# Fitting a nanobody to a winged helix-turn-helix protein

A site that sets charged side chains beside small nonpolar patches asks a binder to pair charges and cover hydrocarbon without stranding polar groups away from water. That was the problem posed by the target, a winged helix-turn-helix domain-containing protein from Atopobiaceae. The binder was a 121-residue nanobody (VHH).

Target sequence: MQLDDARGERRLEVGRVVLDADALVVVRGTEEVCLPPKEFRLLQFLLQSPGRTYTRMQLLDEIWGRDTEGAERTVDVHVNRLRTRFAGWGELSIETIRGLGYRAVVPGE

Starting nanobody: QVQLVESGGGLVQAGGSLRLSCAASGRTSSIDNMGWFRQAPGKEREFVAVVDWVLGSTDYAHSVKGRFTISRDNAKNTVYLQMNSLKPEDTAVYYCAVLQTLDSGKVKSYWGQGTQVTVSS

All structures and effects on binding described here were computed predictions, not laboratory measurements. Numbering runs sequentially along each chain rather than by an antibody scheme. Each substitution was made in the nanobody and judged against the working design, the best sequence up to that point.

## 1. S104D

S104 in CDR3 had no steady contact with the target. After S104D, the predicted interface was plausibly about as stable as before. The aspartate found no partner either, which probably explains why the added charge mattered little. Serine was kept.

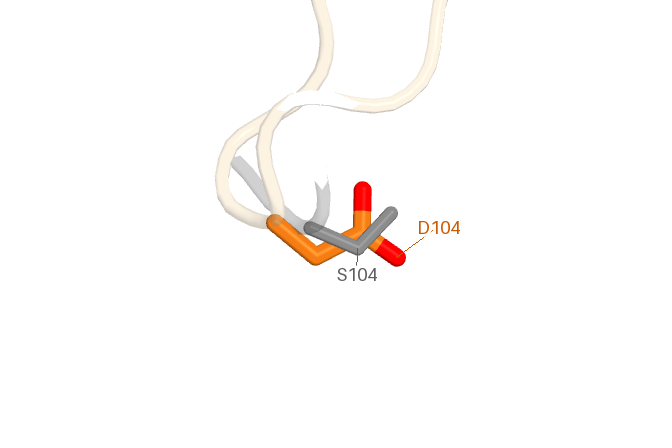
S104D, with the old side chain gray and the new one orange; target residues, blue in close-ups, are too distant to appear here. Each close-up shows one of several predicted models, with close polar atoms joined by dashes; some don't hold up in repeat predictions, and the text doesn't count them.

## 2. D32A

Here D32A was examined, at a CDR1 aspartate that formed a salt bridge with target R85. Predicted binding was greatly diminished, and the variant was dropped. It could not be placed reliably on the target. Alanine has no carboxylate, so the lost charge pair was the likely cause.

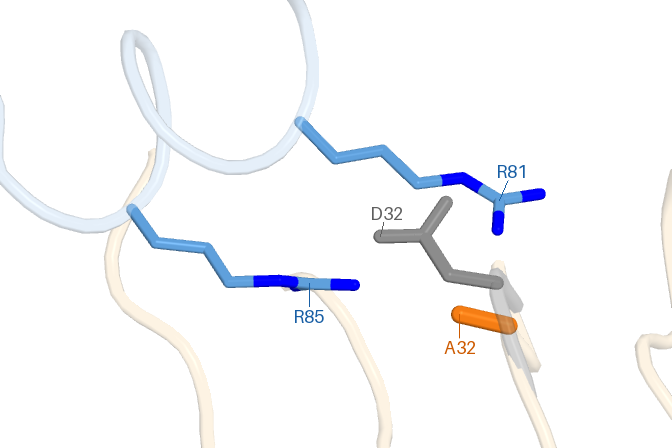
D32A, shown with target R81 and R85.

## 3. D52E

D52 in CDR2 made a salt bridge with target R81. The binder bearing D52E was predicted to engage the target far less tightly than the working design, which stayed unchanged. No dependable binding geometry emerged. Glutamate keeps the charge but adds a methylene, suggesting that reach mattered here.

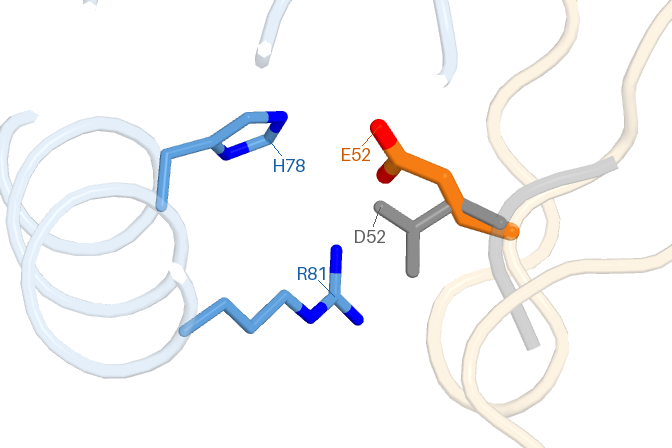
D52E laid onto the earlier design's pose, with target H78 and R81.

## 4. D32W

D32W put a large aromatic side chain in place of the CDR1 aspartate paired with target R85. The modelled interface was plausibly far less stable, and aspartate stayed. The variant's placement was uncertain. Since small and large neutral residues had both fared badly, the missing charge seemed a better explanation than size.

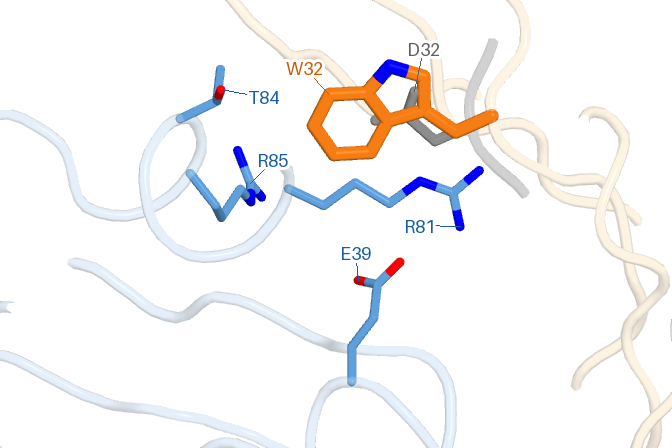
D32W, shown with target E39, R81, T84 and R85.

## 5. L55E

L55E was examined next, at a CDR2 leucine resting against target T74 and V77. It sharply diminished predicted binding and was discarded. No convincing complex was obtained. A carboxylate is costly to strip of water, and probably suited the methyl groups of this helical patch poorly.

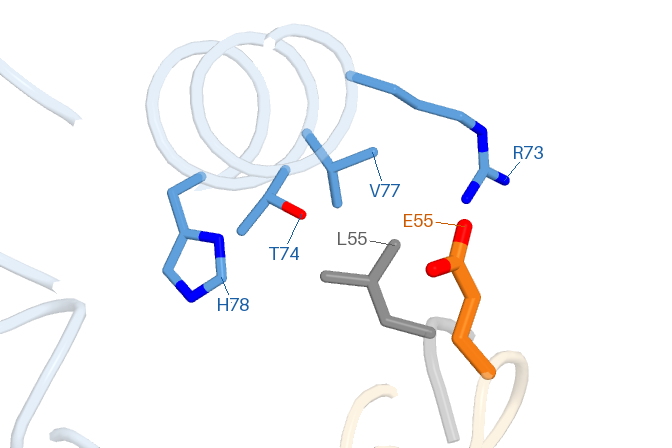
L55E laid onto the earlier design's pose, with target R73, T74, V77 and H78.

## 6. S57Q

S57 in CDR2 made no persistent target contact. With S57Q, the binder was predicted to engage the target more tightly than the working design did. Glutamine formed a hydrogen bond to target T74, its longer side chain apparently spanning a gap that serine could not. S57Q was carried forward.

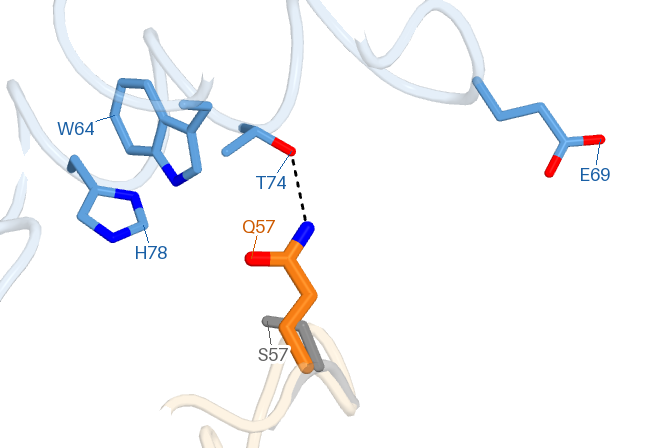
S57Q, shown with target W64, E69, T74 and H78.

## 7. V54S

V54 in CDR2 only grazed target R73 and R81. After V54S, the computed interface was plausibly less stable, so valine was retained. Serine did gain a hydrogen bond to target R81. That bond may have offered little over bonding to water, too little to repay the loss of valine's nonpolar bulk.

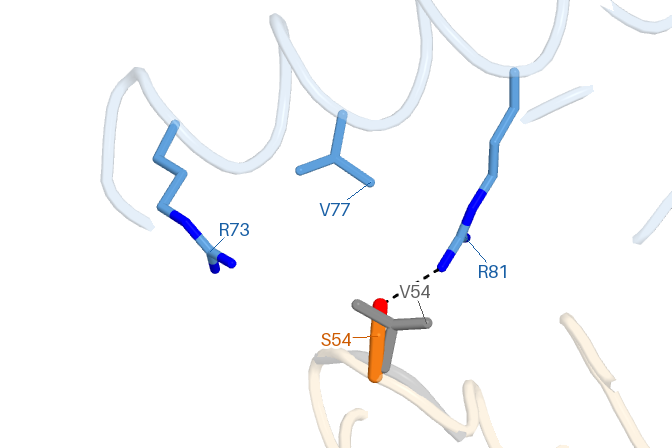
V54S, shown with target R73, V77 and R81.

## 8. V107S

This variant tested V107S, at a CDR3 valine lying against target R85. Predicted binding was enhanced. Serine preserved the packing and added a hydrogen bond to the same arginine, so a small hydroxyl seemed to suit this polar neighbour better than hydrocarbon alone. V107S joined S57Q in the working design.

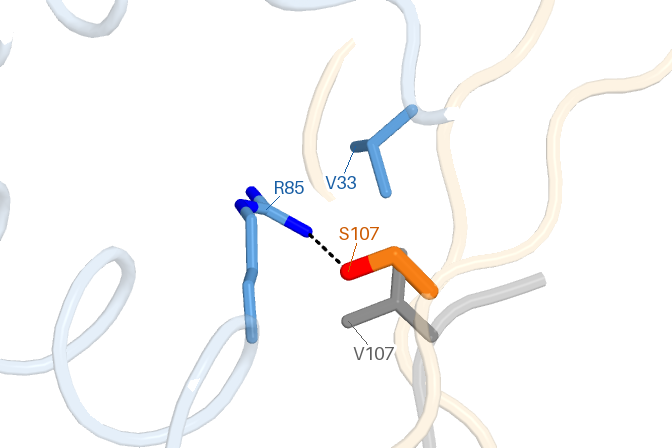
V107S, shown with target V33 and R85.

## 9. S107D

The new CDR3 serine both touched and hydrogen-bonded to target R85. The binder bearing S107D was expected to hold the target far less tightly than the working design, and serine stayed. The prediction settled on no clear arrangement. Although an acid beside arginine looks attractive, it may have been hard to bury, or repelled by binder D32, which already paired with that arginine.

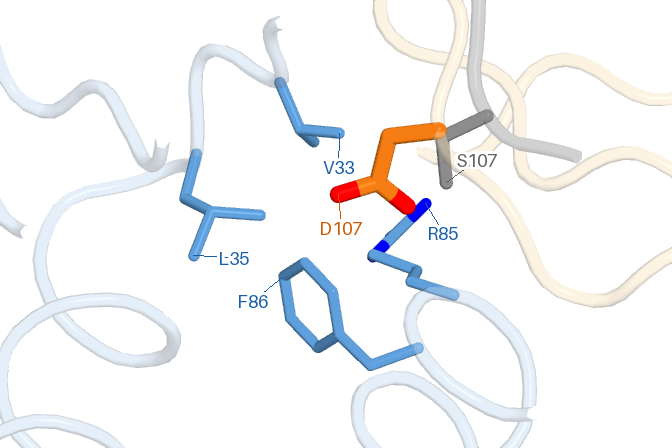
S107D laid onto the earlier design's pose, with target V33, L35, R85 and F86.

## 10. L99I

L99 in CDR3 sat against target P36 and R85. With L99I, the modelled interface was plausibly about as stable as before. Isoleucine contacted target L35 and P36, while binder D32 gained packing against target R81. The shifted branch appeared to trade contacts for others of similar worth. Leucine was kept.

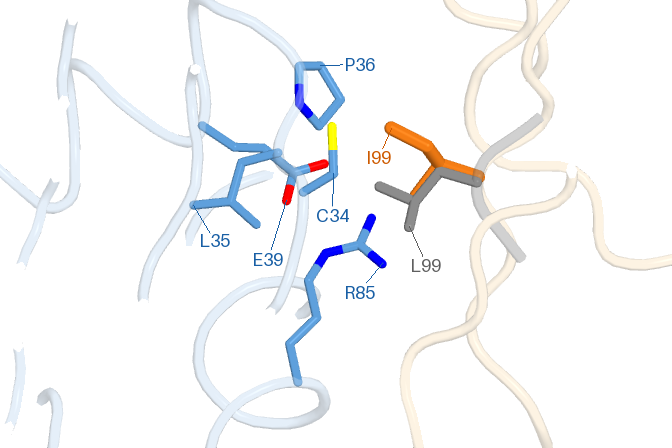
L99I, shown with target C34, L35, P36, E39 and R85.

## 11. N33Y

Here N33Y was examined, at a CDR1 asparagine that leaned on target P36 in the working design. It enhanced predicted binding. Tyrosine packed against target P36, E39 and R81 and hydrogen-bonded to E39, H78 and R81. Elsewhere, binder D32 gained packing with target R81, and binder V50 met target P36 as binder L99 lost that contact.

The ring probably covered nonpolar surface while carrying its hydroxyl to the polar groups beyond. N33Y was carried forward alongside S57Q/V107S.

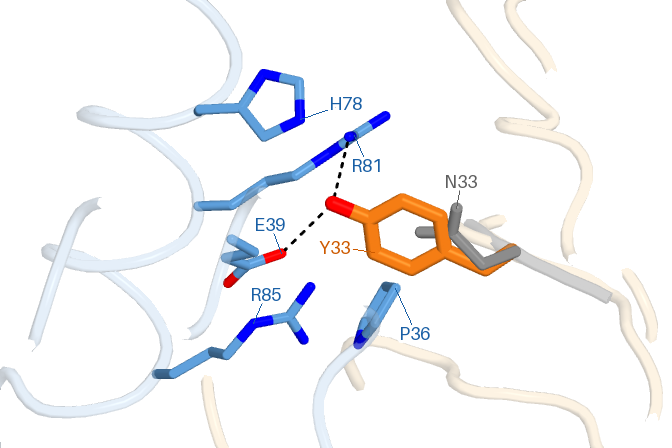
N33Y, shown with target P36, E39, H78, R81 and R85.

## 12. V54D

V54 in CDR2 now just brushed target R81. The V54D binder was predicted to engage the target far less tightly than the working design and was set aside. Aspartate also only brushed the arginine, forming no salt bridge, and binder D32 lost its packing there. These small shifts hardly explained so large a drop. Taken with V54S, the result suggested a preference for a nonpolar residue, perhaps compounded by repulsion from binder D52.

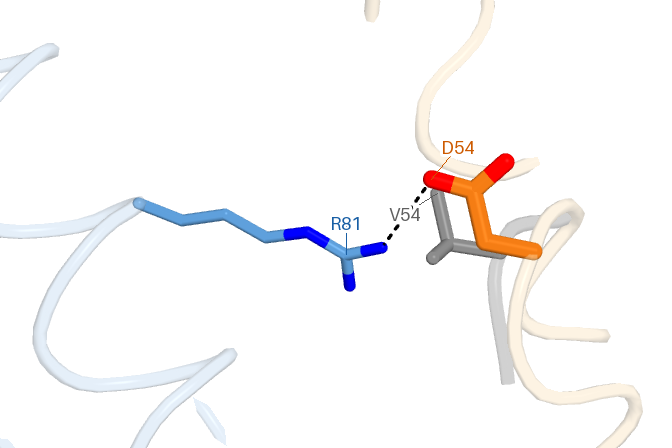
V54D, shown with target R81.

## 13. D52S

D52S exchanged the CDR2 carboxylate paired with target R81 for a hydroxyl. The predicted interface was plausibly much less stable, and aspartate remained. No trustworthy docked structure resulted. Together with D52E, this implied that the position needed both negative charge and aspartate's length.

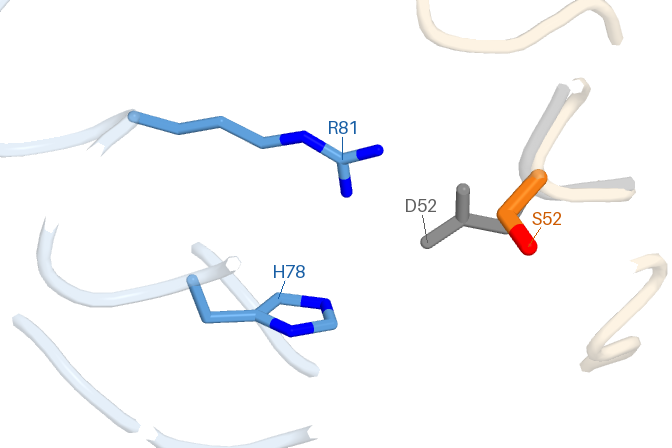
D52S laid onto the earlier design's pose, with target H78 and R81.

## 14. S109M

S109M was tested at a CDR3 serine in glancing contact with target C34. Computed binding was diminished, and the substitution was not kept. Methionine packed against that cysteine, and binder L99 regained target P36. However, binder Y33 lost its hydrogen bond to target H78, and binder D32 and V50 lost packing with target R81 and P36, respectively. The added bulk may have nudged the nanobody away from more valuable contacts.

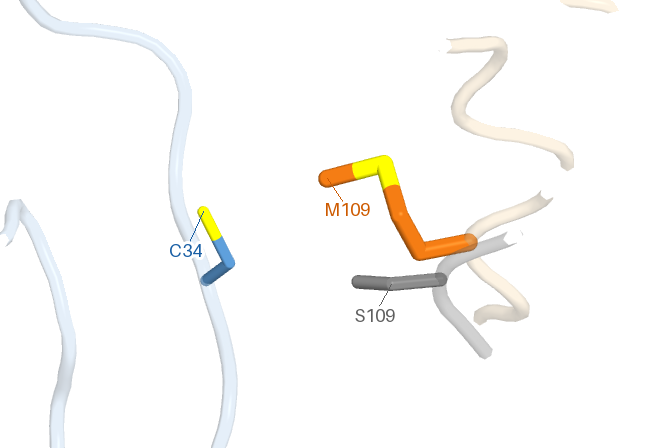
S109M, shown with target C34.

## 15. K106P

K106 in CDR3 had no consistent partner on the target. The binder bearing K106P was modelled as engaging less tightly than the working design, so lysine stayed. Proline had no partner either, while binder L99 and T101 gained packing with target P36 and T84, respectively. The contacts did not explain the decline; proline may have constrained the loop unfavorably.

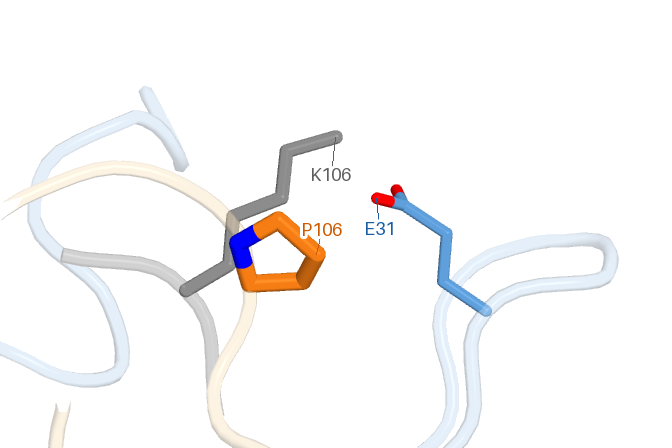
K106P, shown with target E31.

## 16. L55Q

L55Q placed a neutral amide where the CDR2 leucine covered target T74 and V77. The resulting interface was plausibly less stable in the prediction, and leucine was retained. Glutamine left that patch and merely skimmed target R73 and R81. Binder D32 and Y33 lost packing with target R81, and the tyrosine lost its hydrogen bond to target H78.

Meanwhile, binder F37 met target L24, binder S109 hydrogen-bonded to the backbone of target C34, and binder E44 came near the like-charged target D22. As with L55E, losing a nonpolar anchor seemed to unsettle the wider interface.

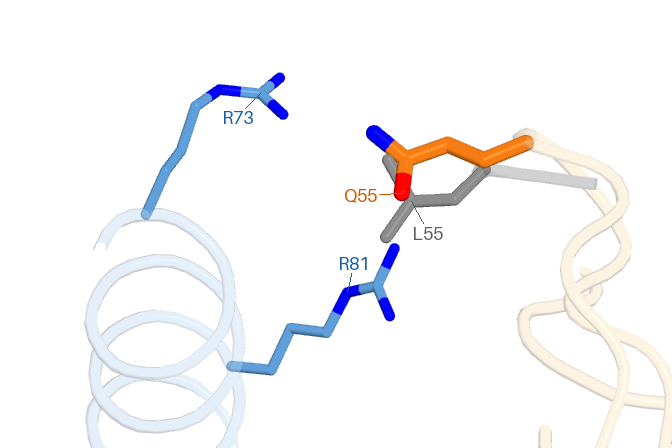
L55Q, with the old binder laid onto the new pose beside target R73 and R81.

## The final design

The best design was N33Y/S57Q/V107S. It had a confidently modelled interface and was predicted to bind far better than the starting nanobody.

Final sequence: QVQLVESGGGLVQAGGSLRLSCAASGRTSSIDYMGWFRQAPGKEREFVAVVDWVLGQTDYAHSVKGRFTISRDNAKNTVYLQMNSLKPEDTAVYYCAVLQTLDSGKSKSYWGQGTQVTVSS

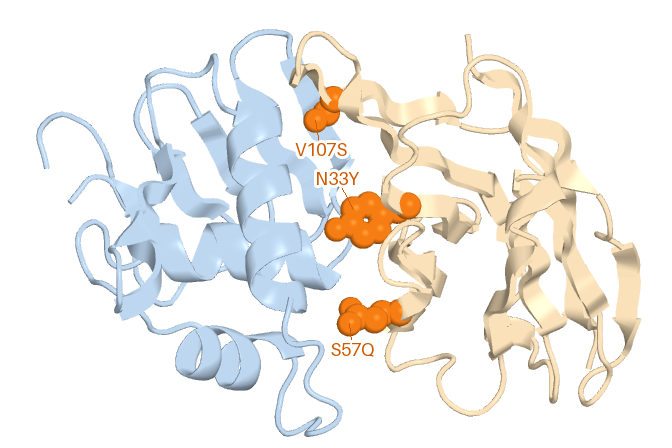
The whole final complex, with the target pale blue, the binder pale orange and the N33Y/S57Q/V107S side chains as orange spheres.

## What this target wants from a binder

The predictions favored aspartates at binder positions 32 and 52, paired with target R85 and R81, and leucine at 55 over target T74 and V77. Around these anchors they favored neutral hydrogen-bonding residues of suitable reach: tyrosine at 33 among target P36, E39, H78 and R81, glutamine at 57 toward target T74, and serine at 107 against target R85. Leucine and isoleucine served about equally at 99.

Binder D59 paired with target K38, and binder framework residues F37, F47 and W111 together covered target L24, C34 and P37, but these positions were never varied.

The predictions disfavored removing either anchoring aspartate, lengthening the one at 52, and placing polar residues at 54 or 55, methionine at 109 or proline at 106. Despite the site's arginines, new acids at binder positions 54, 55 and 107 were all strongly disfavored.